The target is a tail assembly chaperone from Gordonia, or possibly one domain of it: MAKHIITPADSPDVQVEFEIPRAGKAPLEFTVPRIDYSADFEKRLADWAGERMKVTQDGDGADVVPDPISDREAIIAQLRIAGNLKAATVKQIETLTNGELNQIYGIWTEQSKVTVGESEASDS

The starting binder is a nanobody: EVKLVESGGGLVQPGGSLRLSCAASGSISSMKRMGWYRQTPGKQRDLVADISSAGIAFYGDSVKGRFTISRDNTKNTVYLQMNSLKPEDTAVYYCYGYDSDDDYYWGQGTQVTVSS

Modelled complex:
């Protein structure tokens, strides 16, 4: 009777690797696991978003609502959390254009096979 | 002037479902983000869910997996499908919008009560 072998979360088979060429420099490289292989990703993202969007009060008791999360910030936060990326890597990612970030996010979500119900609320 | 109009609140038994909607009306700019906060007595508002015009959504920890936010960009309308409701979800739910001029807009709030 054969055992069924499961792909573990640290397998290279479930890592998504990115390389962004840079003129006159070493390319920016980093790796993020597929979403469904990132431990506690949904909870960690919700914890971050809840703290980031926490409504506070000023000294007069009026609500202070933080600036909303831009799509740029949202993409970077998801990559950082899913990949447990080091601060130095995140700083390099923060230098990328929105076009580069949108490509990375599109590839990552497609390769994660998370098409509708990942962190999204609607079909596109 | 921009107004946010909420609907869909009410009384439901534990385990039940509700669907909230919120439409921006009046003279509107495109909303960068729309969503909901909720508030229980004696507490500050907490994020329930929001979604950008590009479809990037966030959920509060207590609602993930049970609530789904969606958006119709052509109508600047956002929907919140709430499933598997618990008594802890009892709150006033406030729709919000954040427009291209960096102005916040809030709805009047709609009561959701989860009780047997």

Residues are numbered sequentially along each chain, not by an antibody scheme. All structures and effects here are computational, so each verdict comes from a prediction and none from an assay.

The site spans helices and loops from target Glu42 to Gln78, plus Tyr105. At the start, binder Arg33 forms a salt bridge with target Asp71, and the CDR2 loop covers a neighbouring, largely nonpolar patch. CDR3 lies against target Pro68, while the framework meets target Met53 and Val55. Each round edits the parent, the best design so far.

Problem: Round 1 puts aspartate in place of Phe58 and asparagine in place of Tyr59, both in CDR2. What happens?

Solution: The pair is predicted to be strongly deleterious, with no reliable binding pose. In the parent, Phe58 nestles among target Leu45, Trp48, Ala49, Ile69 and Ala74, while Tyr59 only grazes Ala46. Burying a charge in that hydrophobic patch is the likely cost, though neither edit is tested alone.

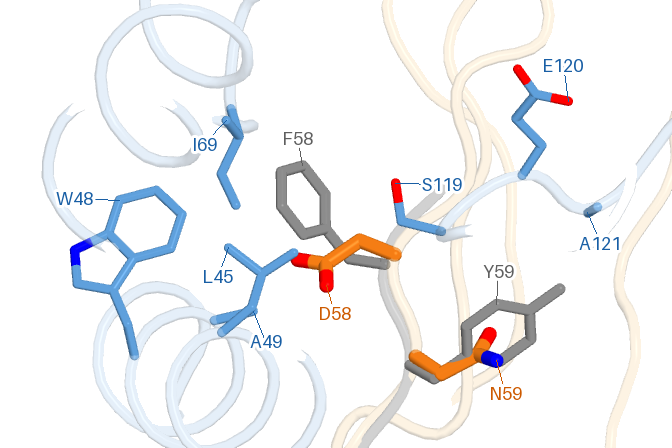
Asp58 and Asn59 are overlaid on the parent's pose near target Leu45, Trp48 and Ile69, with old side chains gray, new ones orange and target residues blue. The close-ups each come from a single predicted structure, whose polar contacts are dashed; the description keeps to bonds found in a majority of the models.

Problem: What follows from phenylalanine in place of Tyr59, with asparagine in place of CDR3's Asp102?

Solution: Predicted binding is stronger, and this becomes the parent. Position 59 still just brushes target Ala46, and 102 has no lasting contact before or after, although binder Tyr37 gains packing against target Met53. Shedding a negative charge may suit this acidic target, but the credit cannot be divided.

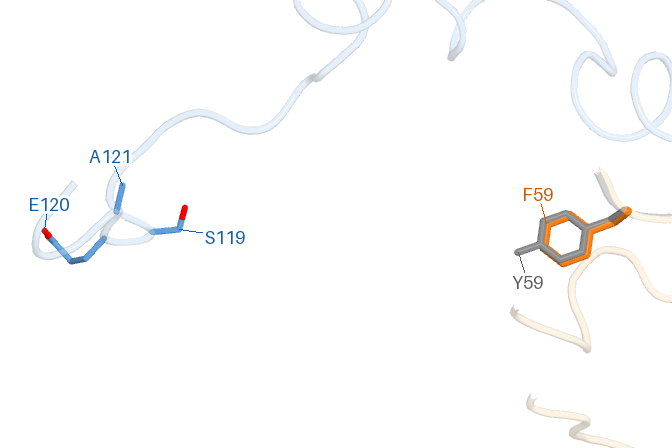
Phe59 replaces tyrosine near target Ser119, Glu120 and Ala121.

Problem: How does valine fare in place of Ser52 in CDR2?

Solution: Predicted binding is much weaker. Serine hydrogen-bonds to target Asp71, whereas valine, lacking a hydroxyl, only skims Asp71 and Ile69. Binder Ser53 picks up a bond to Asp71, apparently without compensating, and Tyr37 loses its packing on target Met53.

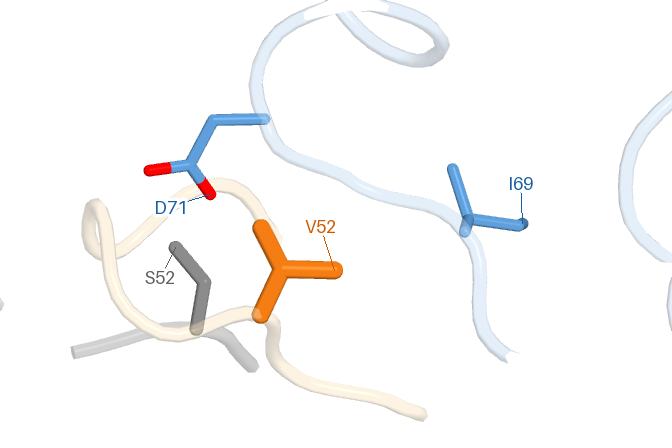
Valine replaces Ser52 beside target Ile69 and Asp71.

Problem: What about glycine in place of Ala54 and arginine in place of Ile56, both in CDR2?

Solution: Together they are predicted to be strongly deleterious, leaving no dependable pose. Ala54 has only slight contact with target Asp71, but Ile56 rests against Asp71 and Tyr105. Arginine may fit poorly there, or glycine may loosen the loop.

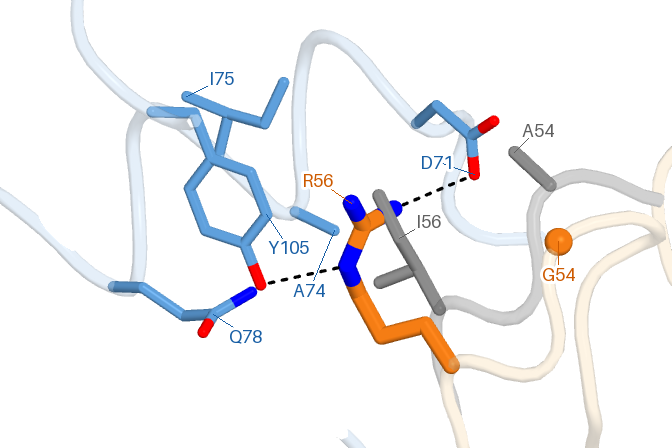
Gly54 and Arg56 are shown with target Asp71, Ala74, Ile75 and Tyr105.

Problem: How does arginine do in place of Ser52?

Solution: Predicted binding is far weaker, and no pose is trustworthy. Although arginine could in principle pair with target Asp71, it is probably too long for the space where serine makes its hydrogen bond.

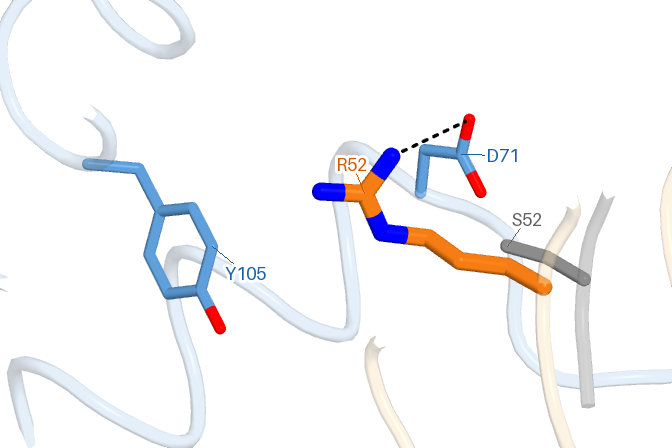
Arginine replaces Ser52 near target Asp71 and Tyr105.

Problem: What is the effect of glutamate in place of Tyr98 in CDR3?

Solution: The edit is predicted to be highly deleterious, and the complex has no settled arrangement. Tyr98 lies against target Pro68. Glutamate brings a negative charge to that nonpolar ring, near target Asp67, which plausibly explains the loss.

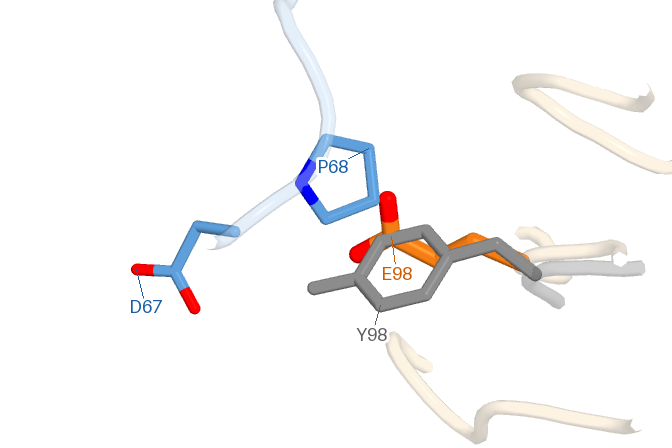
Glutamate replaces Tyr98 near target Asp67 and Pro68.

Problem: What comes of alanine in place of Ser52, with arginine in place of Tyr96 at the base of CDR3?

Solution: Predicted binding is much weaker, with no credible pose. Alanine cannot make serine's hydrogen bond to target Asp71, and arginine puts a charge where Tyr96 lightly touches target Met53 and Pro68. Either could be responsible.

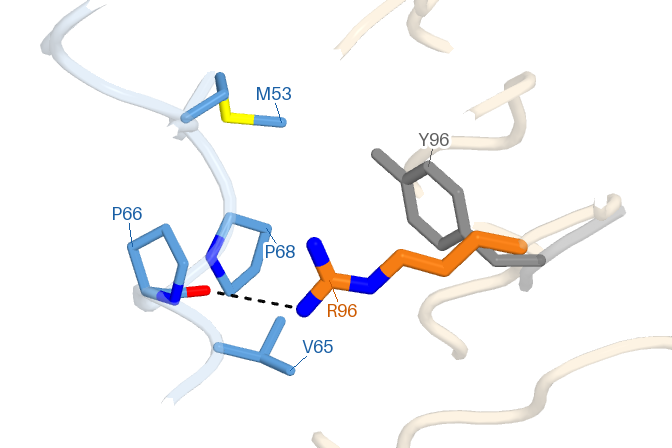
Arginine replaces Tyr96 near target Met53, Val65, Pro66 and Pro68.

Problem: How does the binder respond to glutamate in place of Ser52 and leucine in place of CDR3's Tyr104?

Solution: The combination is predicted to be strongly deleterious and yields no reliable pose. Glutamate would face the like charge of target Asp71. Leucine removes a ring that lies against target Val65 and Pro68, at a position that also hydrogen-bonds to the Pro66 backbone.

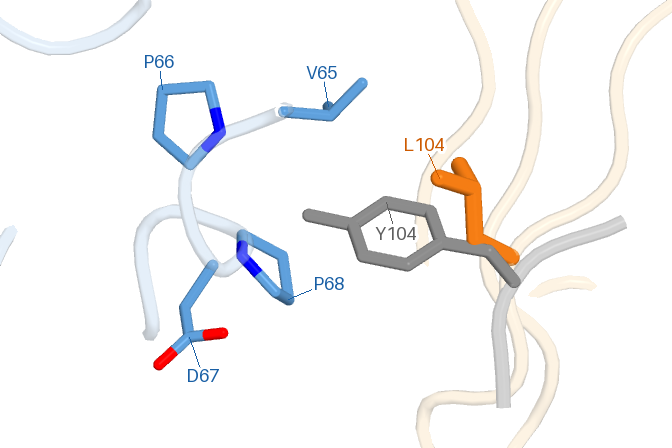
Leucine replaces Tyr104 beside target Val65 through Pro68.

Problem: What does histidine do in place of Tyr98?

Solution: It is predicted to be beneficial and is carried forward. The smaller ring keeps the contact with target Pro68, which binder Asn102 now joins. However, Tyr104 loses its Pro66 bond and Pro68 packing, and Tyr37 its Met53 packing, so the contacts do not readily explain the gain.

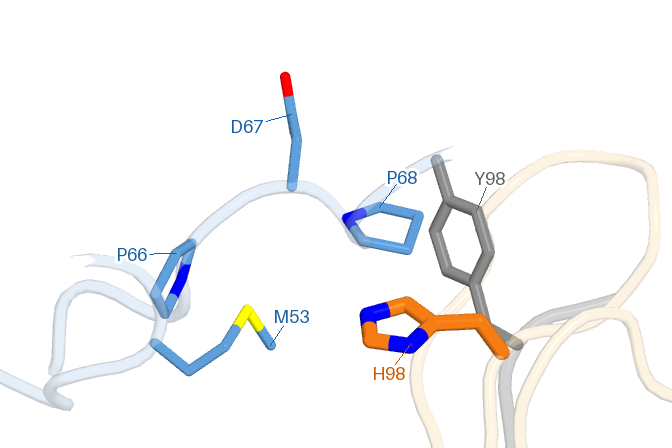
Histidine replaces Tyr98 near target Met53, Pro66, Asp67 and Pro68.

Problem: What results from threonine in place of Ser52 and proline in place of Gly55 in CDR2?

Solution: Predicted binding is far weaker, without a dependable pose. Threonine keeps a hydroxyl, but its extra methyl may crowd the bond to target Asp71. Gly55 merely brushes target Ala121, yet proline could distort the CDR2 turn.

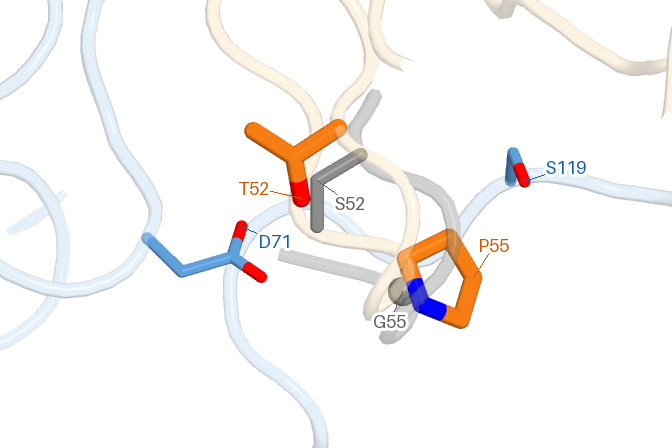
Thr52 and Pro55 are shown with target Asp71 and Ser119.

Problem: Does valine in place of Phe59 change anything?

Solution: The edit is predicted to be neutral, and the parent stays. Both residues make only glancing contact with target Ala46, suggesting that a ring is unnecessary here.

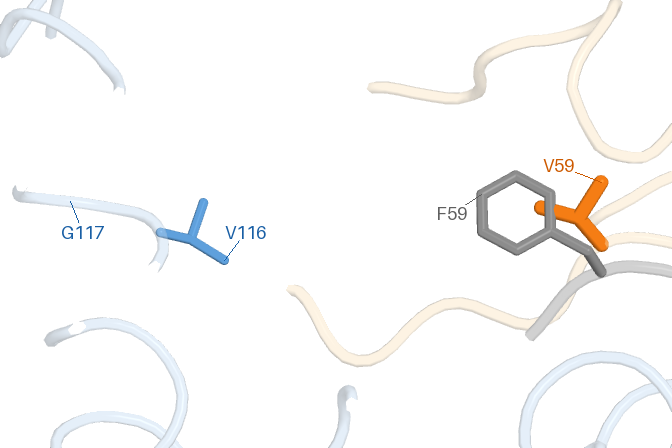
Valine replaces Phe59 near target Val116 and Gly117.

Problem: What happens with tyrosine in place of Phe59 and threonine in place of His98?

Solution: Predicted binding is stronger, giving a new parent. The pose shifts, Thr98 keeps the contact with target Pro68, and binder Tyr104 regains its Pro66 bond and Pro68 packing. Tyr59 grazes target Ala49 as well as Ala46. A compact residue at 98 may leave Tyr104 room, though the two edits are not separated.

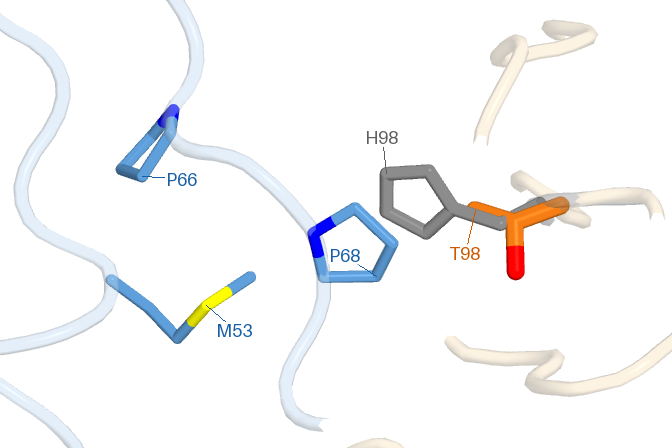
Threonine replaces His98 near target Met53, Pro66 and Pro68.

Problem: How do tyrosine in place of Ile56 and leucine in place of Phe58 fare together?

Solution: They are predicted to be deleterious. Tyr56 keeps target Tyr105 but gives up isoleucine's contacts with Asp71 and Ile75. Leu58 holds target Leu45 and Ile69 but not Trp48, Ala49 or Ala74. Binder Ser52 also loses its bond to Asp71, suggesting that CDR2 sits less snugly.

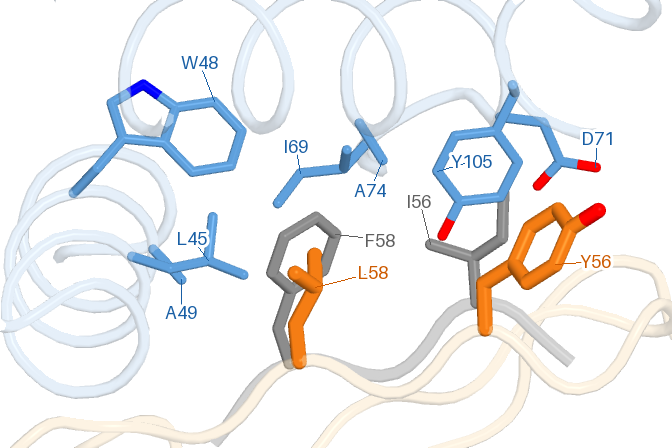
Tyr56 and Leu58 are shown with target Leu45, Trp48, Ile69, Asp71 and Tyr105.

Problem: What is the effect of alanine in place of Met34 in CDR1?

Solution: Predicted binding is much weaker, although neither residue makes lasting contact with the target. Binder Ser52 loses its bond to target Asp71, and Ile56 trades Asp71 and Ile75 for Ala74. This position usually points into the nanobody core, so a cavity there may unsettle CDR2.

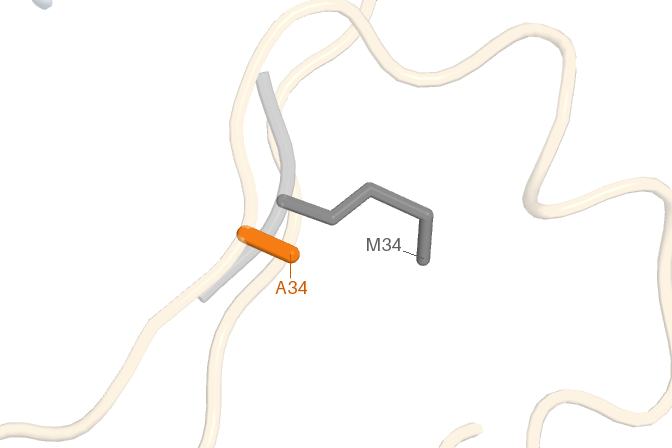
Alanine replaces Met34, with no target residue near enough to draw.

Problem: What about leucine in place of Ile56 and phenylalanine in place of Tyr104?

Solution: The pair is predicted to be strongly deleterious, with no credible pose. Leucine changes the branching that fits against target Asp71, Ile75 and Tyr105. Phenylalanine drops a hydroxyl that may supply the bond to the target's Pro66 backbone. The blame cannot be assigned to either alone.

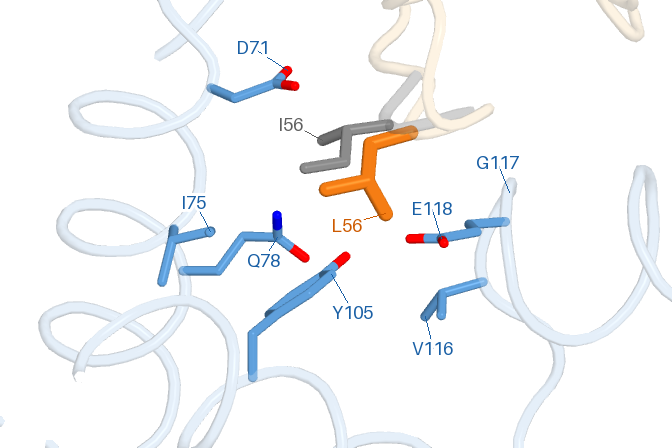
Leu56 is overlaid on the parent's pose near target Asp71, Ile75, Gln78 and Tyr105.

Problem: What does leucine in place of Phe58 do by itself?

Solution: The edit is predicted to be beneficial and is kept. Leucine retains target Leu45, Trp48 and Ile69 while giving up Ala49 and Ala74, and binder Arg33 loses its packing on Ile69. Lost contacts do not explain a gain, but leucine may fit the patch more comfortably. This result points to Tyr56 as the liability in the earlier pairing.

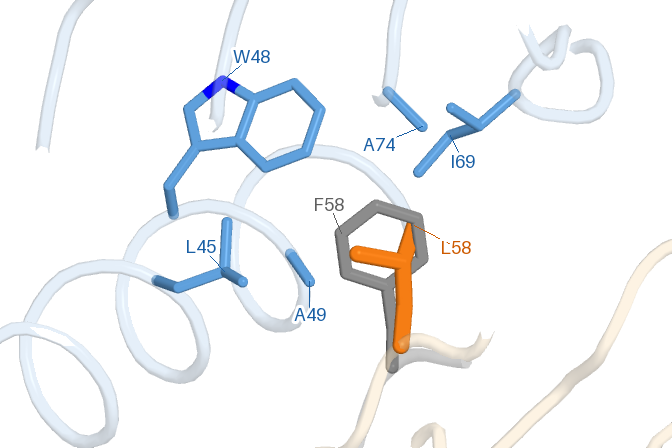
Leucine replaces Phe58 among target Leu45, Trp48, Ala49, Ile69 and Ala74.

The best design overall carries Leu58, Thr98 and Asn102, with position 59 back to tyrosine. Its modelled interface is confident, and its predicted binding is much stronger than the starting binder's.

Its sequence is: EVKLVESGGGLVQPGGSLRLSCAASGSISSMKRMGWYRQTPGKQRDLVADISSAGIALYGDSVKGRFTISRDNTKNTVYLQMNSLKPEDTAVYYCYGTDSDNDYYWGQGTQVTVSS

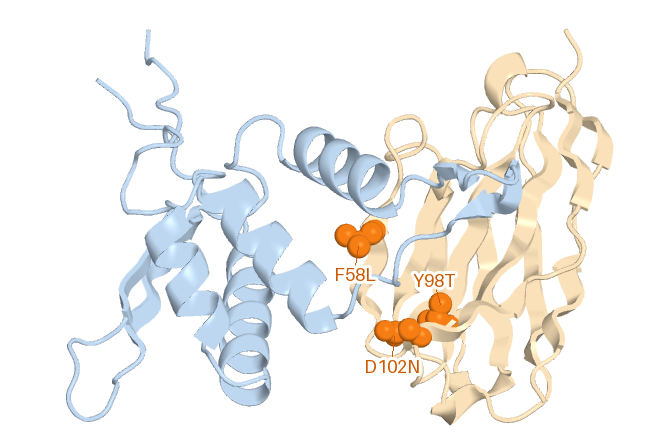
The final complex shows the target in pale blue, the binder in pale orange and side chains that differ from the start as orange spheres.

The predictions favor a binder that meets target Asp71 with Arg33's salt bridge and the small hydroxyl of Ser52, while Ile56 rests against target Ile75 and Tyr105. The patch around target Leu45, Trp48 and Ile69 suits a hydrophobic residue at 58, with leucine preferred to phenylalanine. Target Pro68 suits a compact, uncharged residue at 98, accompanied by Asn102 and Tyr104. Framework Tyr37, Leu47 and Trp106 complete the interface across target Ala49, Met53, Val55 and Val65, while position 59 tolerates tyrosine, phenylalanine or valine.

The same predictions argue against acidic residues at 58 or 98, replacing Ser52 or Ile56, and shrinking Met34. They also suggest keeping Tyr104, although that warning, like those for Ile56 and for an acid at 58, rests on paired edits.